The target is a DUF2505 domain-containing protein from Pseudomonadota, and the sequence shown may be a single domain of it. Its binding site is a mostly helical surface, largely nonpolar in one part and charged in another. The binder is a 94-residue minibinder.

Target sequence: MTMEQKYSAPIEKVFSLLTDPKWLEARSLALGEISAKVTTKKAGKGVAVSMKRHVKRELPALVAKVLSPESDLQFEETWTPDGGGYTGKLTMDIVGQPVKMTAEFSLQPAGKGCVYQIEHVVKCSIPLVGGTVARFAQGQIEEGCADEFRYLVKALKSAA

Starting binder: GEKEKMKKLKELFDLYVETIDEAKELLRKDFPEVKEVKELIEKSDIKVKEQKKKVDKVNVNKPEEVEEFVKQLDKILADLQALYRKEKKKAKEQ

In silico complex, binder last:
């Protein structure tokens, strides 16, 4: 399922925040995560972002049997310039757990602002219950993504 | 053996029921006056009772029968979770 957020700010402002290590670390803490370490490096004409986010969350009884409620999430994303905007790929792994997420995203100009789109796919290889675990994780990832959208919207309004 | 496999299936069934009950409680707590919530909870209760009657009839030596039984339980939970996400998005957009 594709998630979308429109921003009224110029695309280069949005891109600069979404690739700013200290801003991203602050976002994680503001959203209630325990800690975050973010680094960036040049990747051709684009940017590679690496994030280690330490989180704790409530798990349903069935999921708690196979996942730890407190874990490190390793995010790796690449941003590539594309048609006046950016496209990219994101992966997330729950360290030591058989849950992986991949996503494709874009940030493109739209009038005076821009539009961010992302689609997440979560896989879990645990027999019998892997689909249930993946569905739960995907729901949590999408809810977190929506929270991140709202955080950026608020941040852009405050900075304006 | 077969007796141990059935015991494990029943334990998994109980975990699914516990998780379904958790989902129902979240819906009741956060969206108690939504008609669709009340209807889905009632429908889910009926389906859980149907699955409880079937668990002893599952041939645990046939993986495809076990997978189908689990998929039916998962469908109940998935519908409750989908409704919760839908109503939560509505509430945050208000």
């Amino acid at each position: 399922m594709t998630m979308e957020q429109k921003y009224s700010a110029p695309i280069e402002k949005v891109f600069s925040l979404l690739t700013d290590p200290k801003w991203l670390e602050a976002r994680s803490l503001a959203l209630g995560e325990i800690s975050a370490k973010v680094t960036t490096k040049k990747a051709g004409k684009g940017v590679a972002v690496s994030m280690k986010r330490h989180v704790k969350r409530e798990l349903p009884a069935l999921v708690a049997k196979v996942l730890s409620p407190e874990s490190d999430l390793q995010f790796e994303e690449t941003w590539t310039p594309d048609g006046g905007g950016y496209t990219g790929k994101l992966t997330m792994d729950i360290v030591g757990q058989p849950v992986k997420m991949t996503a494709e995203f874009s940030l493109q100009p739209a009038g005076k602002g821009c539009v961010y789109q992302i689609e997440h796919v979560v896989k879990c290889s645990i027999p019998l219950v892997g689909g249930t675990v993946a569905r739960f994780a995907q729901g949590q990832i999408e809810e977190g993504c929506a929270d991140e959208f709202r955080y950026l919207v608020k941040a852009l309004k405050s900075a304006a | 053996g077969e007796k141990e496999k059935m015991k494990k299936l029943k334990e998994l069934f109980d975990l699914y029921v516990e998780t379904i009950d958790e989902a129902k409680e979240l819906l009741r707590k956060d969206f108690p006056e939504v008609k669709e919530v009340k209807e889905l909870i009632e429908k889910s209760d009926i389906k859980v009772k149907e699955q409880k009657k079937k668990v002893d009839k599952v041939n645990v030596n046939k993986p495809e029968e076990v997978e189908e039984f689990v998929k039916q339980l998962d469908k109940i939970l998935a519908d409750l979770q989908a409704l919760y996400r839908k109503e939560k998005k509505k509430a945050k957009e208000q």

All structures and binding changes described here come from computation, and none has been measured.

At the start, the binder's helix 1 lies against target Ala61, Leu62 and Lys65, and also reaches Leu128, Val129 and Thr132. Its helix 3 runs from target Leu128 past Thr132 and Arg135 to the charged group of Glu143, Asp147 and Arg150. Each candidate is made from the running best, initially the starting binder, and compared with it.

What happens when binder Lys89, in helix 3, is swapped to Arg?

Prediction: The swap is beneficial and enters the running best. Neither side chain holds a steady contact with the target, and both are positively charged, so the contacts leave the gain unexplained.

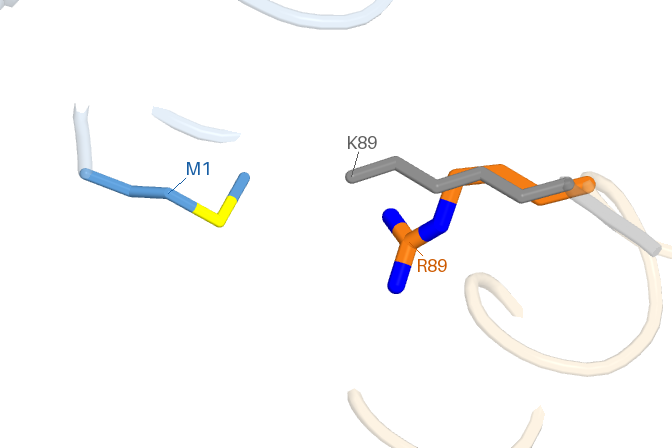
Binder Lys89 to Arg, with the old side chain in gray, the new one in orange and target Met1 in blue. In every panel, a dashed line is a polar contact in that particular model; the discussion ignores those that don't recur across predictions.

How does the binder respond to Thr19 to Met in helix 1?

Prediction: This is beneficial, and Met19 is carried forward. Thr19 rests on target Leu62 and hydrogen-bonds to its backbone. Methionine gives up that bond but spreads across target Pro60, Leu62, Val63 and Thr132. Nearby, binder Leu12 gains contact with target Leu62, and binder Leu15 with Ala61 and Leu62, while binder Glu18 and Glu22 lose their hold on Ala61. The broader nonpolar packing plausibly outweighs the lost hydrogen bonds.

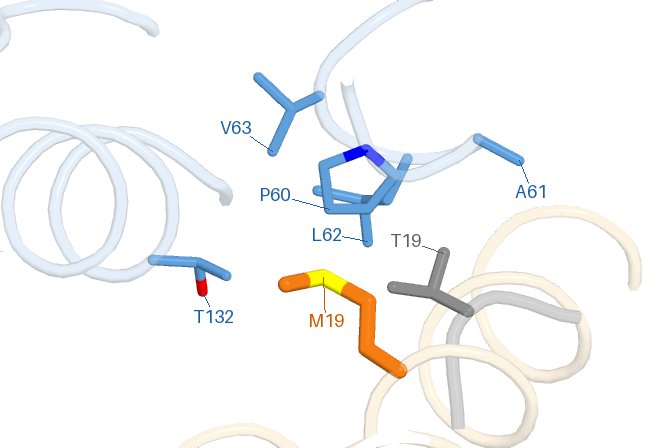
Binder Thr19 to Met, with target Pro60, Ala61, Leu62, Val63 and Thr132.

What does Arg85 to Leu do in the binder's helix 3?

Prediction: It is strongly deleterious, so Arg85 stays. The arginine forms a salt bridge with target Glu142, whereas leucine finds no lasting partner here. Binder Asp74 also stops packing against target Thr132, and binder Lys92 moves away from target Arg150. In this background, losing a salt bridge with no new contact in return is the likely cost.

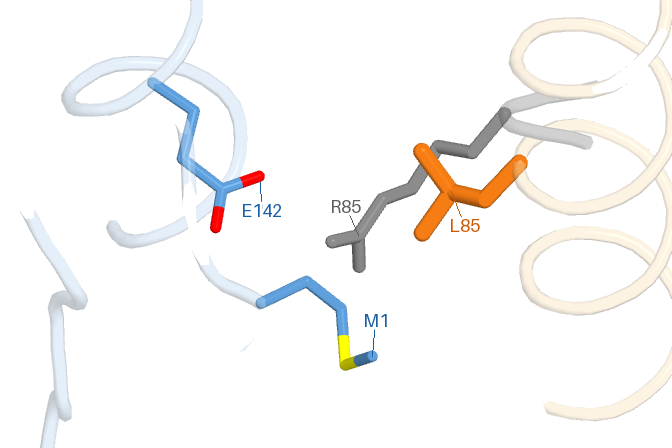
Binder Arg85 to Leu, with target Met1 and Glu142.

Suppose the swap is Glu22 to Met, in helix 1 of the binder. What follows?

Prediction: A strongly deleterious effect is expected, and the candidate is dropped. Glu22 only grazes target Pro60 in the running best. With methionine, the binder cannot be placed reliably on the target, so no particular contact can be blamed.

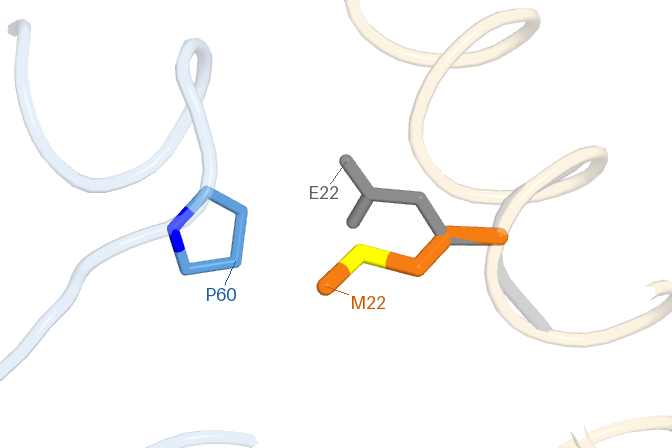
Binder Glu22 to Met, overlaid on the earlier design's pose, with target Pro60.

How does Glu18 to Ile fare, one turn earlier in the same helix?

Prediction: The swap is deleterious, and Glu18 is retained. Both side chains merely brush target Ala61, so the added nonpolar surface buys no real packing. Binder Asp74 loses its packing against target Thr132, though the link to this swap is unclear.

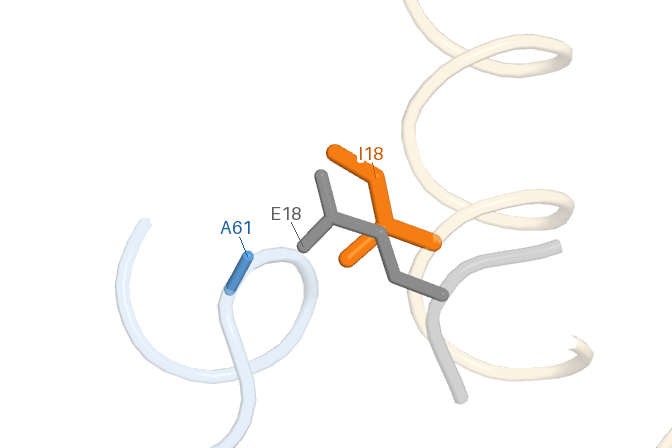
Binder Glu18 to Ile, with target Ala61.

What is the effect of changing binder Met19 to Gln?

Prediction: It comes out deleterious, leaving methionine in place. Glutamine still lies against target Pro60 and Leu62 but no longer against Val63 or Thr132, and the salt bridge from binder Arg85 to target Glu142 disappears. Although similar in length, a side chain ending in a polar amide probably suits this largely nonpolar patch less well.

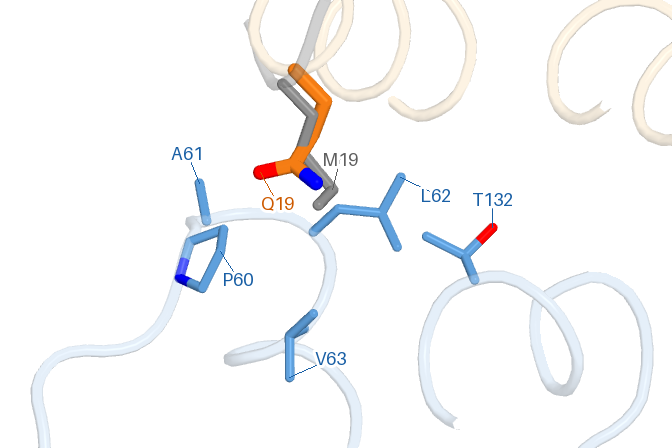
Binder Met19 to Gln, with target Pro60, Ala61, Leu62, Val63 and Thr132.

What comes of Val66 to Trp in the binder's helix 3?

Prediction: The result is strongly deleterious, and valine is kept. Val66 sits against target Leu128, while the tryptophan candidate has no dependable bound arrangement. The large indole may not fit where the small valine does, but that is an inference from size alone.

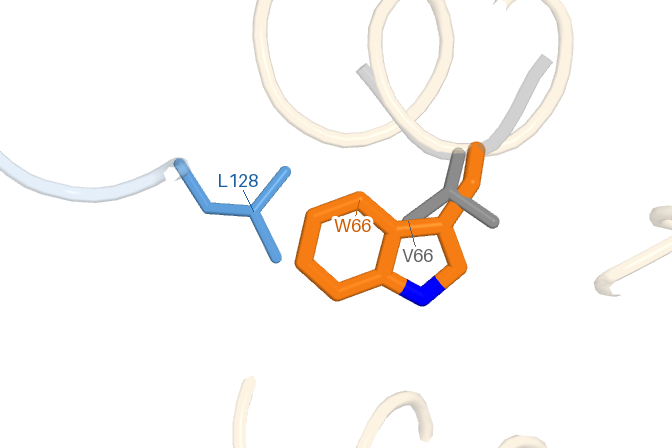
Binder Val66 to Trp, overlaid on the earlier design's pose, with target Leu128.

How does Tyr16 to Phe, in helix 1, affect the binder?

Prediction: The change is beneficial and joins the running best. Tyr16 contacts target Leu62 and Thr132 and hydrogen-bonds to the latter. Phenylalanine lacks the hydroxyl and loses the bond, yet keeps both packing partners and adds target Val129. A hydroxyl must shed water to enter an interface, and here its hydrogen bond may not repay that cost.

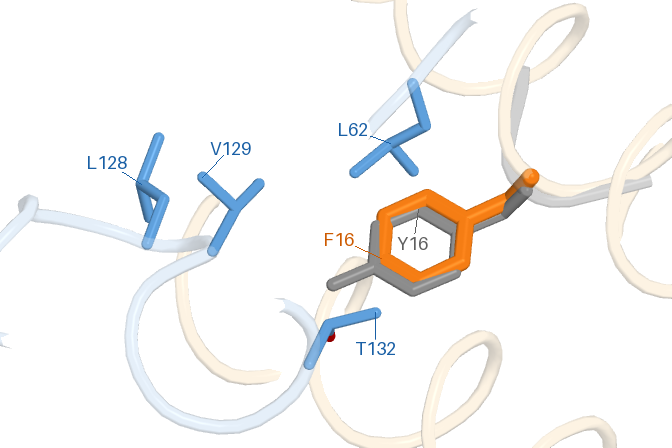
Binder Tyr16 to Phe, with target Leu62, Leu128, Val129 and Thr132.

What if the binder takes Met19 to Thr in helix 1, together with Arg85 to Leu and Lys92 to Arg in helix 3?

Prediction: The combination is beneficial, and all three swaps are carried forward. Thr19 trades methionine's wide packing for the hydrogen bond to the backbone of target Leu62, and binder Glu18 and Glu22 re-engage target Ala61.

In helix 3, Arg85 has by now only a glancing contact with target Glu142, and its replacement, Leu85, packs against target Glu143. Lys92 simply sits near the like charge of target Arg150. Arg92 stays close to that residue, but packs against it and forms a salt bridge with Glu143. Binder Arg89 now bridges to Glu143 too.

This cluster around Glu143 may explain why Leu85, deleterious as a lone swap earlier, is accommodated here. Because the swaps arrive together, none can be credited individually.

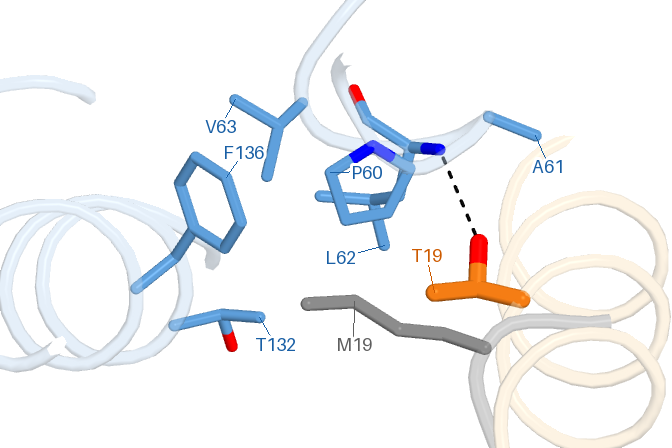
Binder Met19 to Thr, with target Pro60, Ala61, Leu62, Val63, Thr132 and Phe136.

What does swapping binder Arg92 to Phe do?

Prediction: It is strongly deleterious, so the running best keeps arginine. The ring still lies against target Arg150 and removes the pairing of like charges, but it cannot form a salt bridge with target Glu143. Binder Leu85 and Arg89 lose Glu143 as well, which suggests that Arg92 helps hold the cluster together.

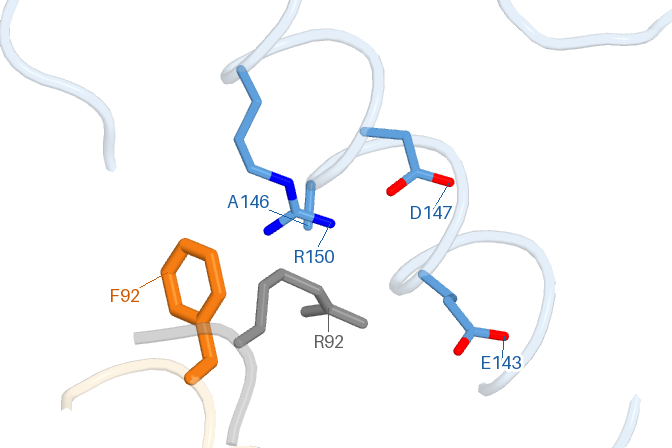
Binder Arg92 to Phe, with target Glu143, Ala146, Asp147 and Arg150.

How does a candidate with Glu67 to Tyr, Leu77 to Ala and Arg89 to Ile, all in the binder's helix 3, compare?

Prediction: Together the swaps are strongly deleterious, and none is kept. Position 67 only skims target Leu128 with either side chain. Leu77 lightly touches target Thr132 and Arg135, and alanine retains just the touch on Arg135. Ile89 gives up the salt bridge to target Glu143 and makes no stable contact instead.

Elsewhere, binder Thr19 loses its packing on target Leu62, while binder Leu12, Glu22 and Asp74 gain contacts with target Leu128, Pro60 and Arg135, respectively. The lost salt bridge is a plausible contributor, but its share cannot be separated from the rest.

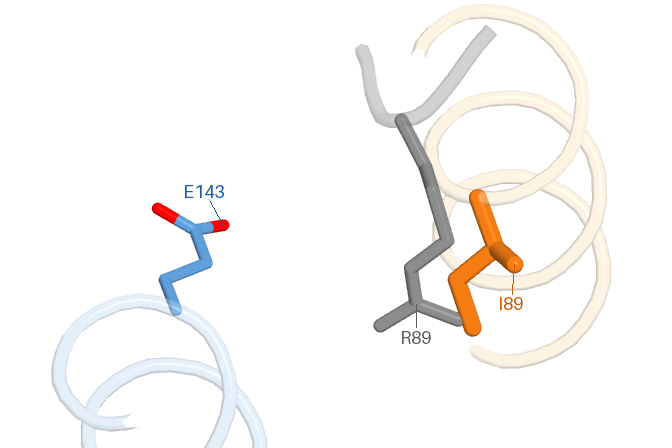
Binder Arg89 to Ile, with target Glu143.

What is expected from Leu15 to Val in the binder's helix 1?

Prediction: The effect is deleterious, and Leu15 remains. Leucine lies against target Lys65, whereas valine contacts Ala61 and Leu62 as well as Lys65. These contacts do not account for the loss, and they show that touching more residues need not mean a better fit.

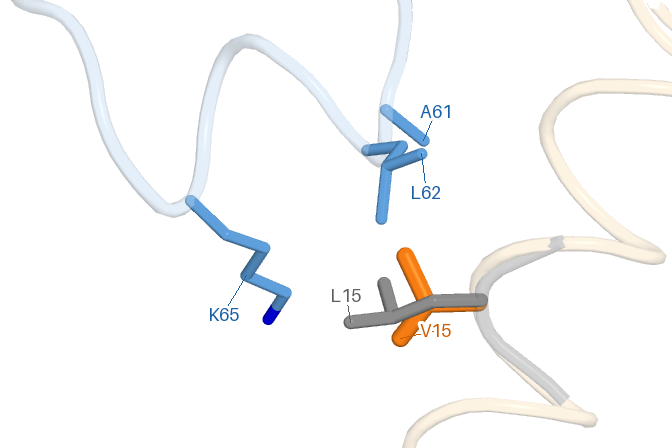
Binder Leu15 to Val, with target Ala61, Leu62 and Lys65.

Where does Ala78 to Gln, in helix 3, leave the binder?

Prediction: This swap is strongly deleterious and is set aside. Both residues pack against target Arg135, but with glutamine, binder Leu85 and Arg89 lose their contacts with target Glu143. The longer side chain may shift how helix 3 sits, disturbing interactions farther along it.

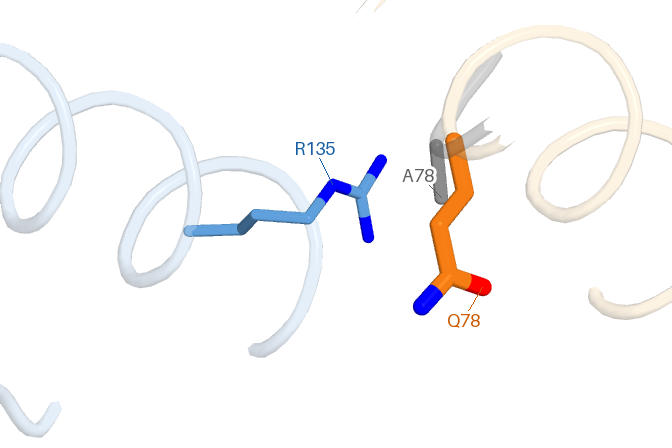
Binder Ala78 to Gln, with target Arg135.

What happens if binder Arg92 is changed to Leu?

Prediction: Leucine is strongly deleterious here, and the running best is unchanged. Arginine's salt bridge to target Glu143 and its packing against Arg150 give way to no persistent contact at all. Binder Leu85 and Arg89 also let go of Glu143, as they do with Phe92. Both nonpolar replacements thus point to a role for arginine's long, charged side chain.

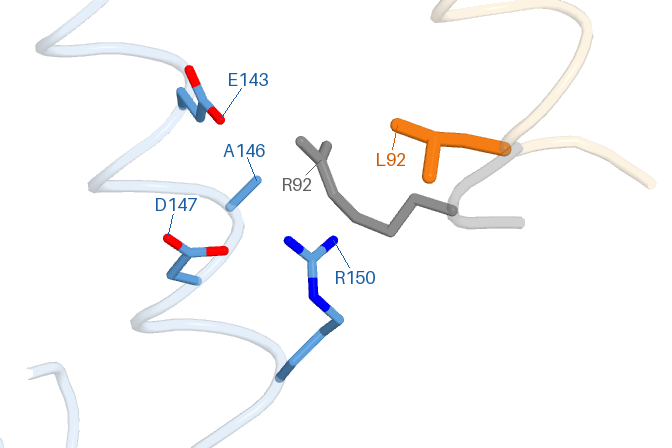
Binder Arg92 to Leu, with target Glu143, Ala146, Asp147 and Arg150.

What results from combining Thr19 to Ala in the binder's helix 1 with Val70 to Ile and Arg92 to Lys in helix 3?

Prediction: The set is strongly deleterious and is not adopted. In the running best, Thr19 hydrogen-bonds to the backbone of target Leu62, Val70 rests on target Leu128, and Arg92 engages target Glu143 and Arg150. Alanine has no hydroxyl, isoleucine adds bulk, and lysine keeps the charge without arginine's flat guanidinium group. The candidate's placement on the target is too uncertain to read new contacts, and any of the swaps could be responsible.

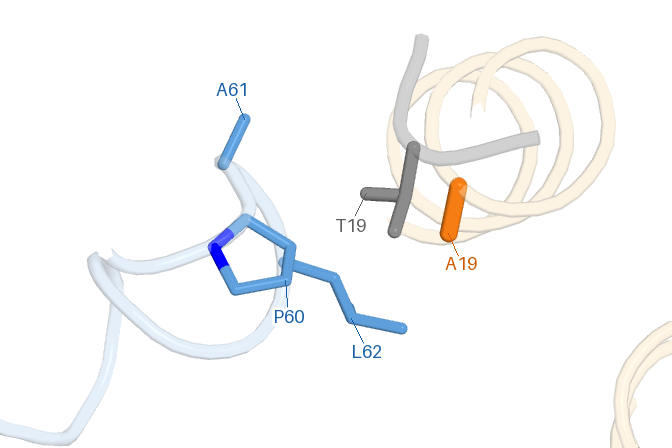
Binder Thr19 to Ala, with target Pro60, Ala61 and Leu62.

How does Lys3 to Glu, near the beginning of the binder's helix 1, turn out?

Prediction: It is neutral, and the running best keeps Lys3. Neither residue has a sustained contact with the target, which is probably why even a reversal of charge makes little difference.

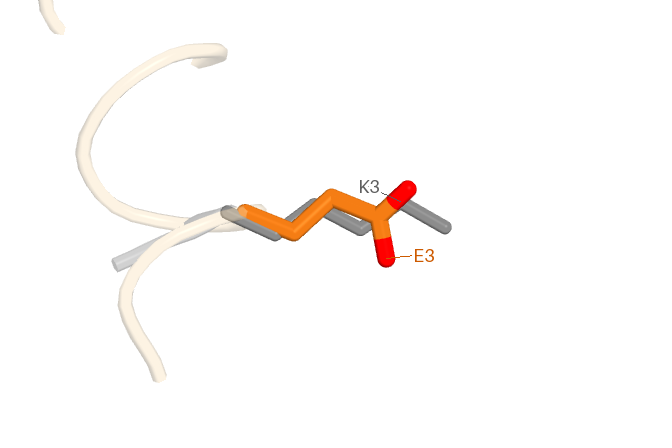
Binder Lys3 to Glu, with no target residue near enough to be drawn.

What does the swap of binder Thr19 to Ser bring?

Prediction: The outcome is strongly deleterious, so threonine stays. Serine keeps a hydroxyl, yet the backbone hydrogen bond and packing at target Leu62 are replaced by faint contact with Pro60 and Leu62. On helix 3, binder Leu85, Arg89 and Arg92 all lose their interactions with target Glu143. Threonine's methyl group may both supply packing and orient the hydroxyl, helping to seat the whole binder.

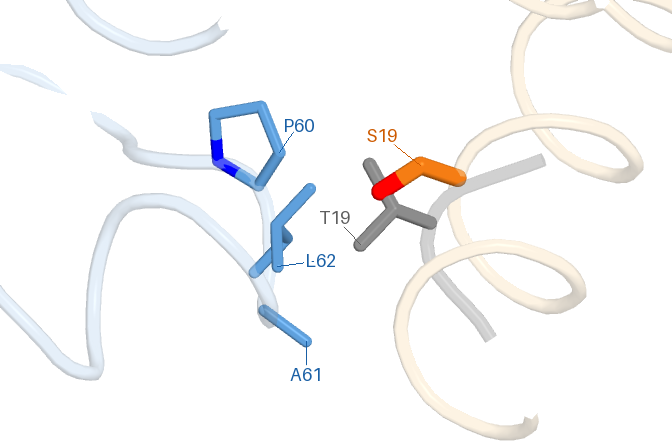
Binder Thr19 to Ser, with target Pro60, Ala61 and Leu62.

How does the binder fare with Leu15 to Trp?

Prediction: Tryptophan is strongly deleterious and is not carried forward. It keeps leucine's contact with target Lys65 and adds Leu62, but binder Thr19 shifts its packing from Leu62 to target Pro60. Binder Arg89 loses its salt bridge to target Glu143, while binder Lys88 comes to rest against that residue. The bulky ring may be displacing its neighbour and tilting the binder.

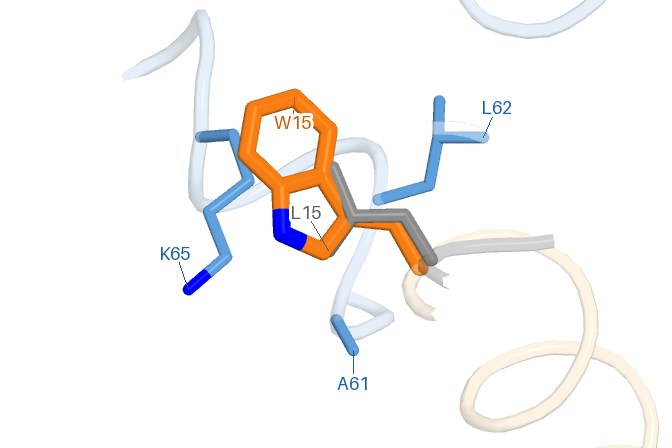
Binder Leu15 to Trp, with target Ala61, Leu62 and Lys65.

The overall best is the candidate that introduces Met19 to Thr, Arg85 to Leu and Lys92 to Arg together. Since position 19 returns to threonine, it differs from the start by Tyr16 to Phe, Arg85 to Leu, Lys89 to Arg and Lys92 to Arg. These swaps are jointly predicted to be strongly beneficial, and the interface is modelled with confidence.

Best binder: GEKEKMKKLKELFDLFVETIDEAKELLRKDFPEVKEVKELIEKSDIKVKEQKKKVDKVNVNKPEEVEEFVKQLDKILADLQALYLKEKRKAREQ

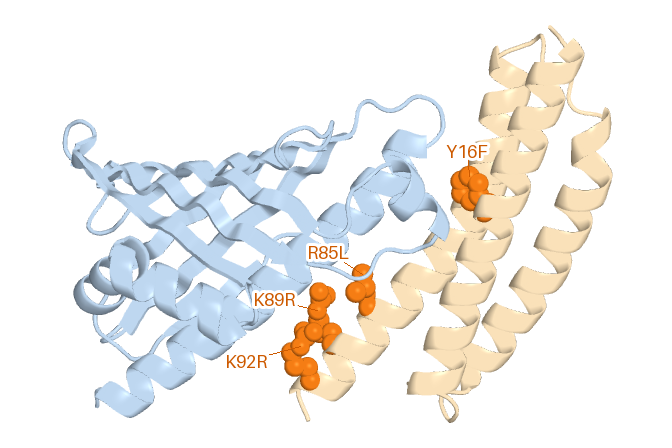
The whole final complex, with the target in pale blue, the binder in pale orange and the side chains that differ from the start as orange spheres.

On the nonpolar part of this target, the predictions favor closely fitted hydrophobic side chains: binder Leu12 on target Val129, Phe16 on target Leu62, Leu15 against target Lys65, and Val66 and Val70 on target Leu128. Binder position 19 appears to need either threonine's packing and backbone hydrogen bond or methionine's broad nonpolar reach. Methionine does better in the direct comparison, while threonine belongs to the best combination, where binder Glu18 and Glu22 also engage target Ala61.

On the polar part, the favored design has binder Asp74 bonding to target Thr132 and Arg135, with binder Gln81 and a small Ala78 also meeting Arg135. Binder Leu85, Arg89 and Arg92 gather around target Glu143 and are best treated as a set, since Leu85 is predicted to be deleterious when introduced alone.

The predictions argue against tryptophan at binder positions 15 and 66, valine at 15, serine or glutamine at 19, and glutamine at 78. They also disfavor the nonpolar replacements tried for Glu18, Glu22 and Arg92, and changes that pull helix 3 away from target Glu143.